# Design review: a minibinder for a DUF3237 domain-containing protein

The target is a DUF3237 domain-containing protein.

Target sequence: MPELEHFCTIEARMSPRMVGRTPAGTRIDFAFQGVATGPHWEGERPVSGVDYATVRGDGNMDLDIRATIGEKRETVAYRATGVSVVKEDQSAEINELLTFQTGNEDLAWLNDRIGVAIGKGAEGQLNIEIYLVKR

Starting binder sequence: MTKKERIKAERKAVEKKFRKKLDPVNSKFFRIAFPLVMDYPAAAPGMDGKSKEFLKGDKEFFKKWNKEEKKFKKKVAPLEKEDRKDMAKVN

Predicted complex (target, then binder):
């Protein structure tokens, strides 16, 4: 059974930009900004990104995310794909797969790791826990 | 405490103040507007933008969405202006 190690917790606010109704579903871009905390740095680091999401015909969402954690030389970029299960109260259970890119020496080991994330979204707020697959 | 450390702390406080004011406005918008997406799902097969039913549904959806988005932007704009002013005072 693979083991997971906690990488960080993201708390963020979403801002939707309606793209429109399409044959693939309803396309919405969710810009998000927030903070990441975790064992690999002191305090909070800024997070920003966009989820190029699609609300499927069944009401659940396909996720397509590009984001950064940190700034300047401390910046880690990540890409995520995933799905959200949208509940009757309009909250979402979020499930993601991640890869990372960074030139930062202290975090460069991320370039060769994959992650998973679980989270919740409600009323424009996100709480995401990111884990790395241990080697 | 250095000047850099004080400035960082003051900027963090300004950001926290802004988030406290913005979050309830943002949450209300999502609570009202997001169900509209669920009420007007993407059309079934044959949706090419020419169907009368698709165009009517699309028109109704955007009428409601744009109304709520406009209200939201009017509430957010003064908060953003205040945030810019507060941030500019940090030296």

All structures and binding effects here are model predictions, so experiments might show something different.

## Helix 1 along target Arg13, Pro16 and Glu123

The first mutant combines F18I and R31K. Binder Phe18 only grazes target Arg13, while binder Arg31 forms a salt bridge with target Glu123. With these mutations, the binder is expected to bind less tightly, so the starting design remains the parent sequence, the one each new mutant is built on and compared with. No reliable bound structure emerges. Lysine keeps the charge but may pair less well with glutamate, though either mutation could be responsible.

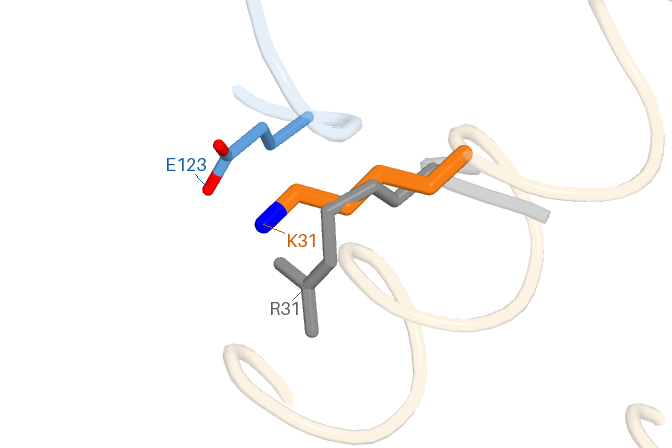
R31K beside target Glu123, with the old side chain in gray, the new one in orange and the target in blue. The close-ups each come from a single predicted structure, whose polar contacts are dashed; a bond that most other predictions lack is treated as absent in the text.

F30S replaces a binder ring that sits among target Met14, Pro16, Phe30, Glu123 and Gly124. I'd call F30S a heavy loser for predicted binding, and it is dropped. The model cannot place this mutant with confidence. A small, polar serine probably leaves empty the largely nonpolar site that the ring fills.

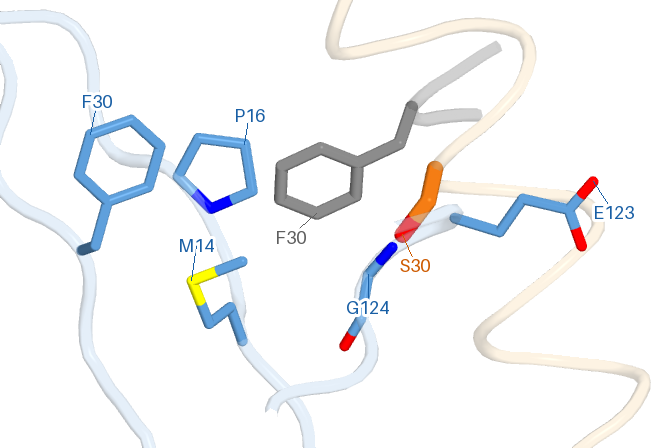
Binder F30S among target Met14, Pro16, Phe30, Glu123 and Gly124.

R19G and F29I change binder Arg19, which brushes target Arg13 and Val35, and binder Phe29, which rests on target Pro16. In this model, the pair appears to leave the binder far worse at binding the target, and neither is kept. The bound arrangement is uncertain. Glycine may loosen the helix and isoleucine may cover proline less well than a flat ring, but their effects cannot be separated.

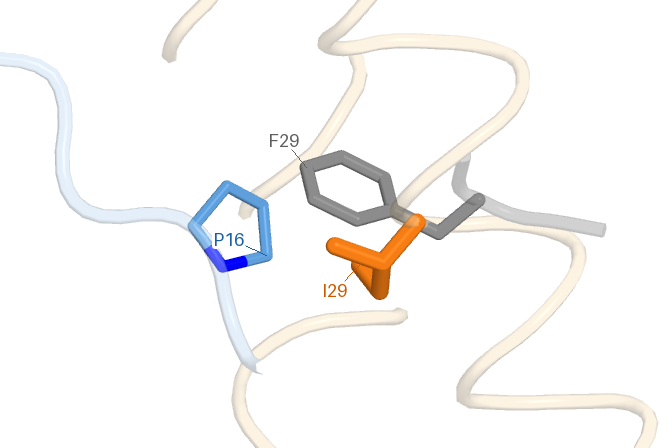
F29I next to target Pro16.

## The loop and helix 2 at target Arg21

M47F and D58S alter binder Met47, a loop residue in slight contact with target Arg21, and binder Asp58, which forms a salt bridge to that arginine from helix 2. With both mutations, the binder is expected to bind less tightly, and the parent sequence stands. There is no dependable structure to inspect. Losing the charge pair is a plausible cause, although the new ring may also contribute.

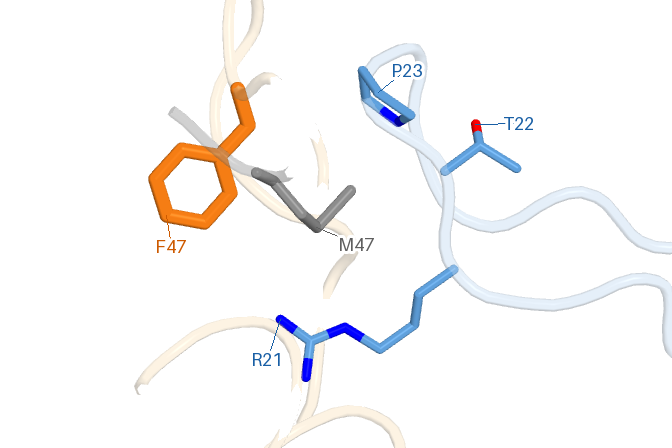
M47F near target Arg21, Thr22 and Pro23.

## Helix 1 around target Met14

L22E and N26I change binder residues that both lean on target Arg13. Binder Asn26 also hydrogen-bonds to the backbone of target Met14 and Gly124. I'd call this pair neutral for predicted binding, and it is not carried forward. Binder Glu22 makes a salt bridge with target Arg13, and binder Ile26 and Arg19 lie against the same residue. These contacts may offset the lost hydrogen bonds.

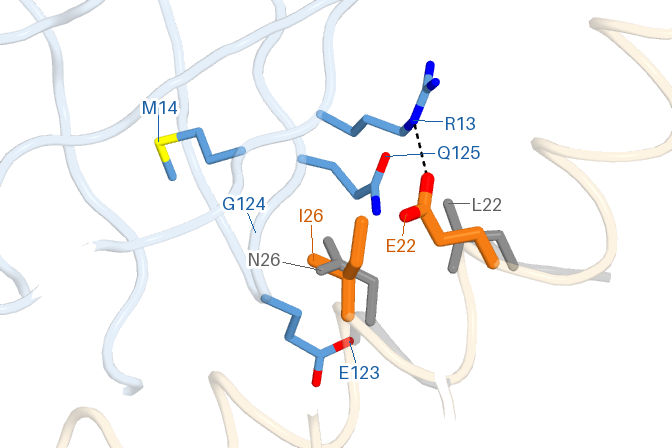
N26I and L22E with target Arg13, Met14, Glu123, Gly124 and Gln125.

F30N puts an amide in place of the binder ring lodged against target Met14, Pro16 and Phe30. In this model, F30N appears to leave the binder worse at binding, so the phenylalanine stays. Binder Asn30 hydrogen-bonds to target Ser15 and the Met14 backbone, and the whole binder shifts. Its Ala33 reaches target Pro16, but its Leu22 and Phe29 contacts and Arg31 salt bridge are lost. Binder Arg11 and Glu15 also approach like charges, target Lys72 and Glu71 respectively. As with serine, a polar group seems a poor substitute for the ring.

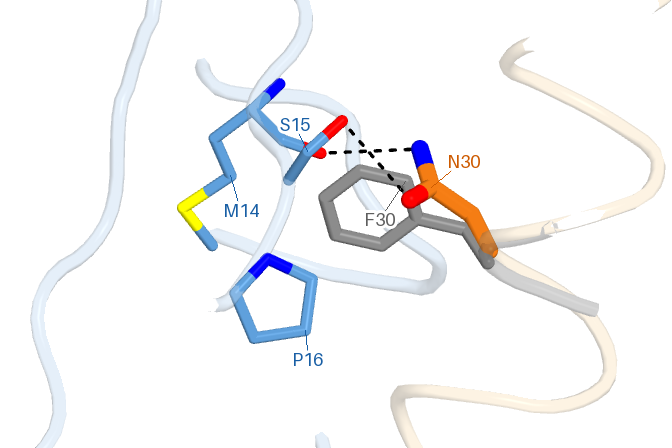
F30N with target Met14, Ser15 and Pro16, the old binder overlaid on the new pose.

## Target Arg21 and the Met14 patch

D58Y exchanges the binder aspartate that pairs with target Arg21 for a large, neutral ring. With D58Y, the binder is expected to bind far less tightly, and the mutation is discarded. No convincing complex is predicted. Both mutants that remove this negative charge fare worse, which suggests that it matters in this parent sequence, and tyrosine's bulk may add to the cost.

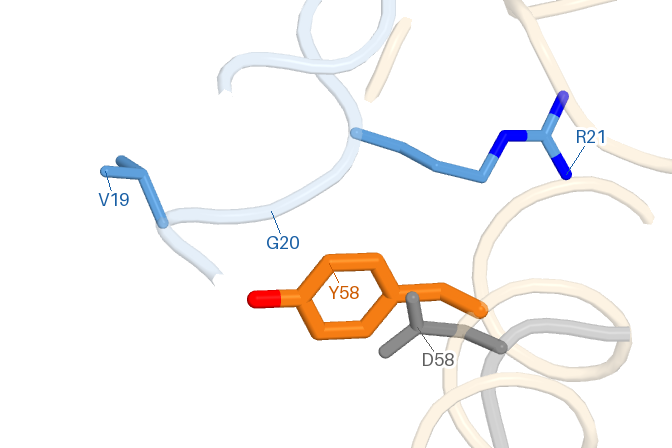
D58Y beside target Val19, Gly20 and Arg21.

F30L and Y40W change binder Phe30, on the patch around target Met14, and binder Tyr40, which has a backbone hydrogen bond with target Arg21. I'd call the combination a loser for modelled binding by a wide margin, and it is set aside. Its position on the target is unresolved. Leucine may be unable to match the ring's broad face, but tryptophan could equally be crowding its own site.

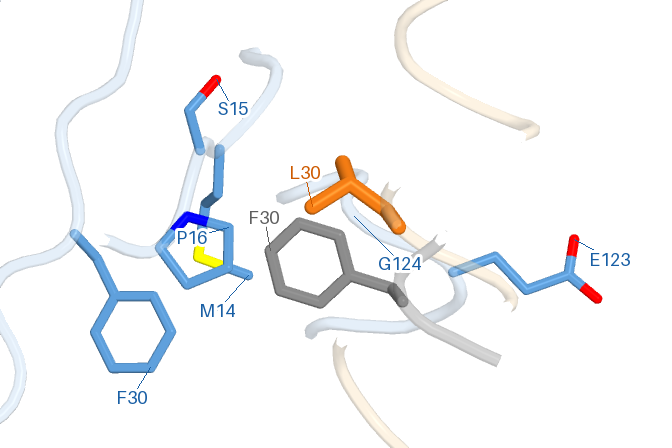
Binder F30L among target Met14, Ser15, Pro16, Phe30, Glu123 and Gly124.

## Helix 1 from target Glu123 to Val55

S27G removes a binder side chain that touches target Glu123 and hydrogen-bonds to its backbone. In this model, S27G appears to leave the binder better at binding the target, and the mutant becomes the parent sequence. Binder Gly27 hardly meets target Glu123, but binder Arg31 now nestles against that glutamate. The extra room may allow a closer fit that outweighs the lost hydrogen bond and glycine's usual cost in a helix.

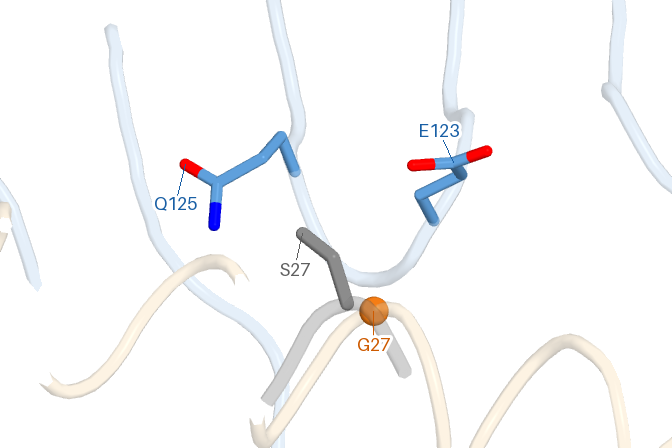
S27G near target Glu123 and Gln125.

F34M changes binder Phe34, which lies against target Ile28 and Phe30. With F34M, the binder is expected to bind more tightly, and the mutation is carried forward. Binder Met34 stays on target Phe30 but gives up Ile28. A flexible chain may suit this nonpolar surface better than a rigid ring, though the contacts alone do not explain the gain.

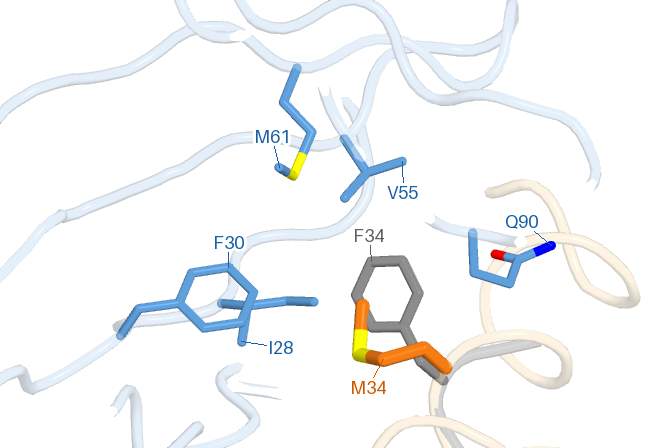
F34M with target Ile28, Phe30, Val55, Met61 and Gln90.

M38L acts one turn along the helix, where binder Met38 now reaches target Val55, Gly59 and Val86. I'd call M38L neutral for predicted binding, so the methionine remains. Of those contacts, binder Leu38 keeps only target Gly59. The site seems to accept either nonpolar side chain, despite leucine's shorter reach.

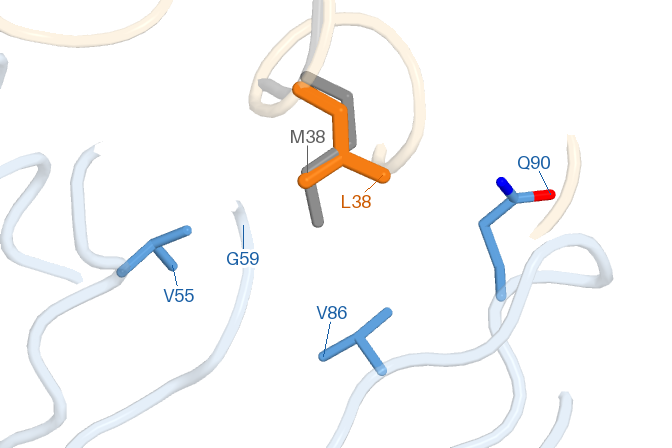
M38L with target Val55, Gly59, Val86 and Gln90.

R19Y and P41N change binder Arg19, which skims target Arg13, and binder Pro41, whose backbone hydrogen-bonds to target Arg21. In this model, the pair appears to improve binding, and both join the parent sequence. Binder Tyr19 lies against target Arg13. Binder Asn41 sits on target Thr26 and Val55, hydrogen-bonding to the Thr26 side chain and the backbone of Thr26 and Arg56.

Nearby, binder Met34, Val37 and Tyr40 gain contact with target Gln90, Met18 and Gly20, respectively. Binder Leu22 and Asn26 come away from target Arg13, and binder Asp23 loses a hydrogen bond to target Gln125. An aromatic face suits arginine, and asparagine can donate hydrogen bonds where proline cannot, so either mutation or both may account for the gain.

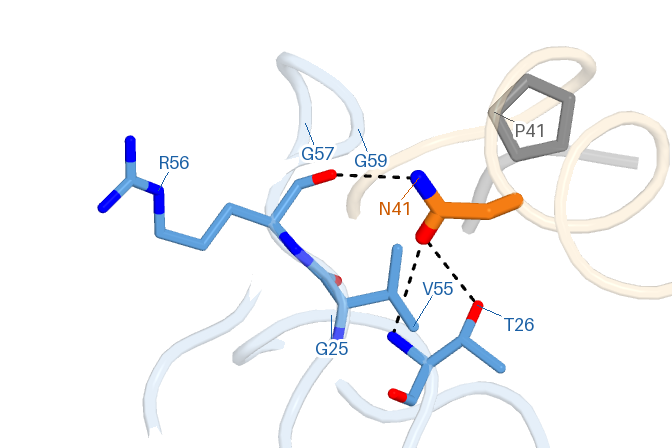
P41N with target Gly25, Thr26, Val55, Arg56, Gly57 and Gly59.

## The binder loop and its flanking helices

G49L adds a side chain at binder Gly49, a loop residue with no lasting target contact. With G49L, the binder is expected to bind about as tightly, and the parent sequence is unchanged. Binder Leu49 reaches target Pro23. This peripheral contact may be worth little, or may be offset by the loss of glycine's flexibility.

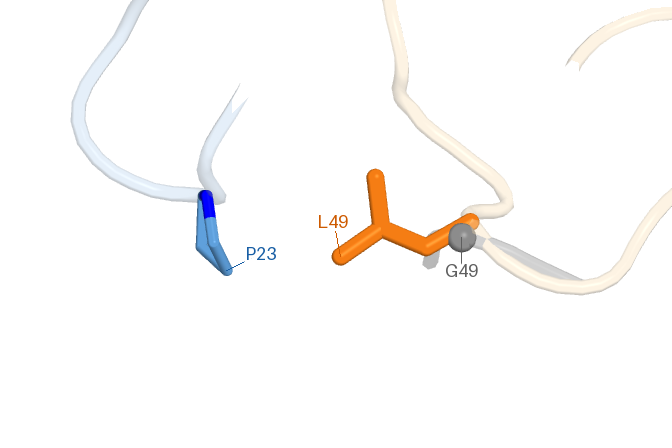
G49L beside target Pro23.

N26F replaces binder Asn26 in helix 1, which hydrogen-bonds to the backbone of target Met14. I'd call N26F a loser for computed binding, and the asparagine is retained. Binder Phe26 leans on target Arg13 without that bond, and binder Glu15 comes close to the like charge of target Glu44. The missing bond may matter. Isoleucine also lacks it, at no net cost, but is smaller and comes with L22E in an earlier parent sequence.

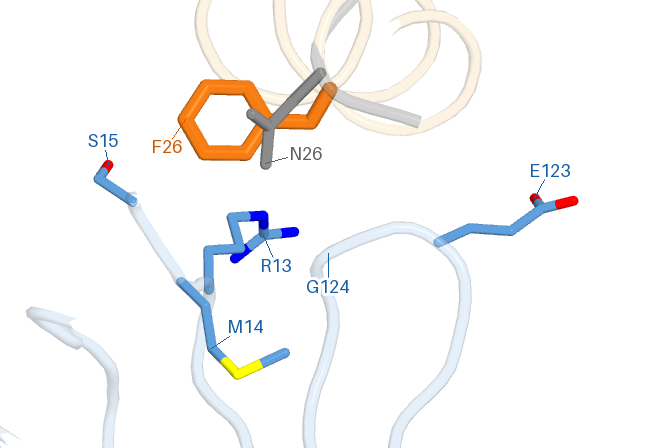
N26F with target Arg13, Met14, Ser15, Glu123 and Gly124.

K73R swaps one positive side chain for another at binder Lys73, a helix 2 residue with no consistent hold on the target. In this model, K73R appears to leave the binder no better or worse at binding, and it is not adopted. Binder Arg73 likewise stays clear, which probably explains the result. Elsewhere, binder Met47 meets target Thr22, and binder Met38 leaves target Val86.

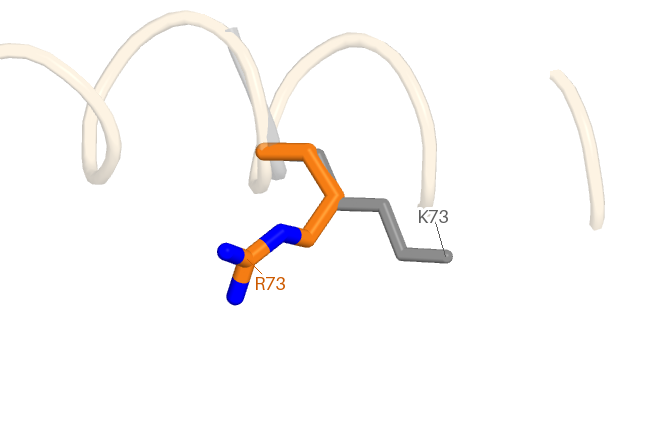
K73R, with no target residue near enough to draw.

P45V changes binder Pro45, a loop residue without a regular partner on the target. With P45V, the binder is expected to bind more tightly, and the mutation is kept. Binder Val45 settles against target Gly57. Target Arg21 gains a hydrogen bond from binder Asn41 and contact with binder Ala44, while losing its bond to the backbone of binder Tyr40. Valine's own contact may help, and removing proline may let the end of helix 1 seat better.

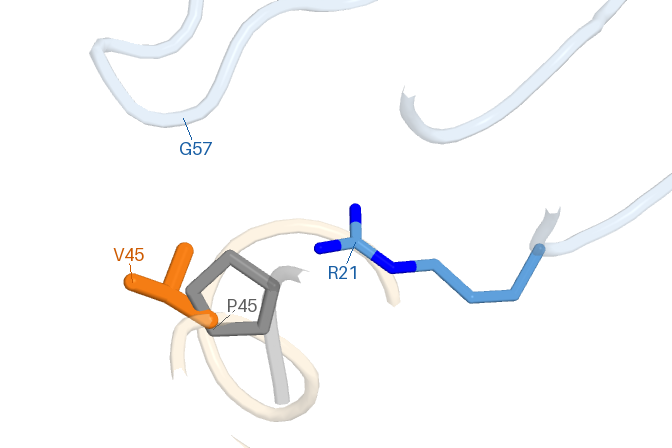
P45V with target Arg21 and Gly57.

## The interface as a whole

The best design overall carries R19Y, S27G, F34M, P41N and P45V, and is predicted to bind far better than the starting binder, in a confidently modelled complex.

Final binder sequence: MTKKERIKAERKAVEKKFYKKLDPVNGKFFRIAMPLVMDYNAAAVGMDGKSKEFLKGDKEFFKKWNKEEKKFKKKVAPLEKEDRKDMAKVN

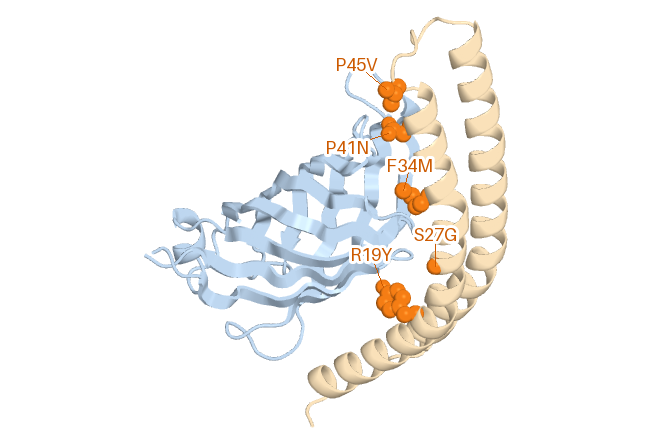
The final complex, with the target in pale blue, the binder in pale orange and side chains that differ from the start as orange spheres.

The predictions favor aromatic cover over target Met14, Pro16 and Met18. Binder Phe30 has the clearest support. Binder Phe29, Phe61, Phe62 and Trp65 complete the cover, though none is tested alone. Next to it, flexible nonpolar chains suit the surface around target Phe30 and Val55: methionine at binder position 34, and methionine or leucine at 38.

The favored polar contacts join binder Asn26 to the target Met14 backbone, and binder Lys12, Asp23 and Arg31 to target Glu44, Arg13 and Glu123, respectively. The model also prefers binder Gly27 beside target Glu123, binder Val45 against target Gly57, and binder Tyr19 and Asn41 taken together. Binder Asp58 is worth keeping on the evidence of the early mutants, although its salt bridge to target Arg21 is not among the final contacts.

On the binder, the predictions argue against small polar residues at position 30 and bulky rings at 26 or 58. They also suggest avoiding changes that bring like charges together across the interface.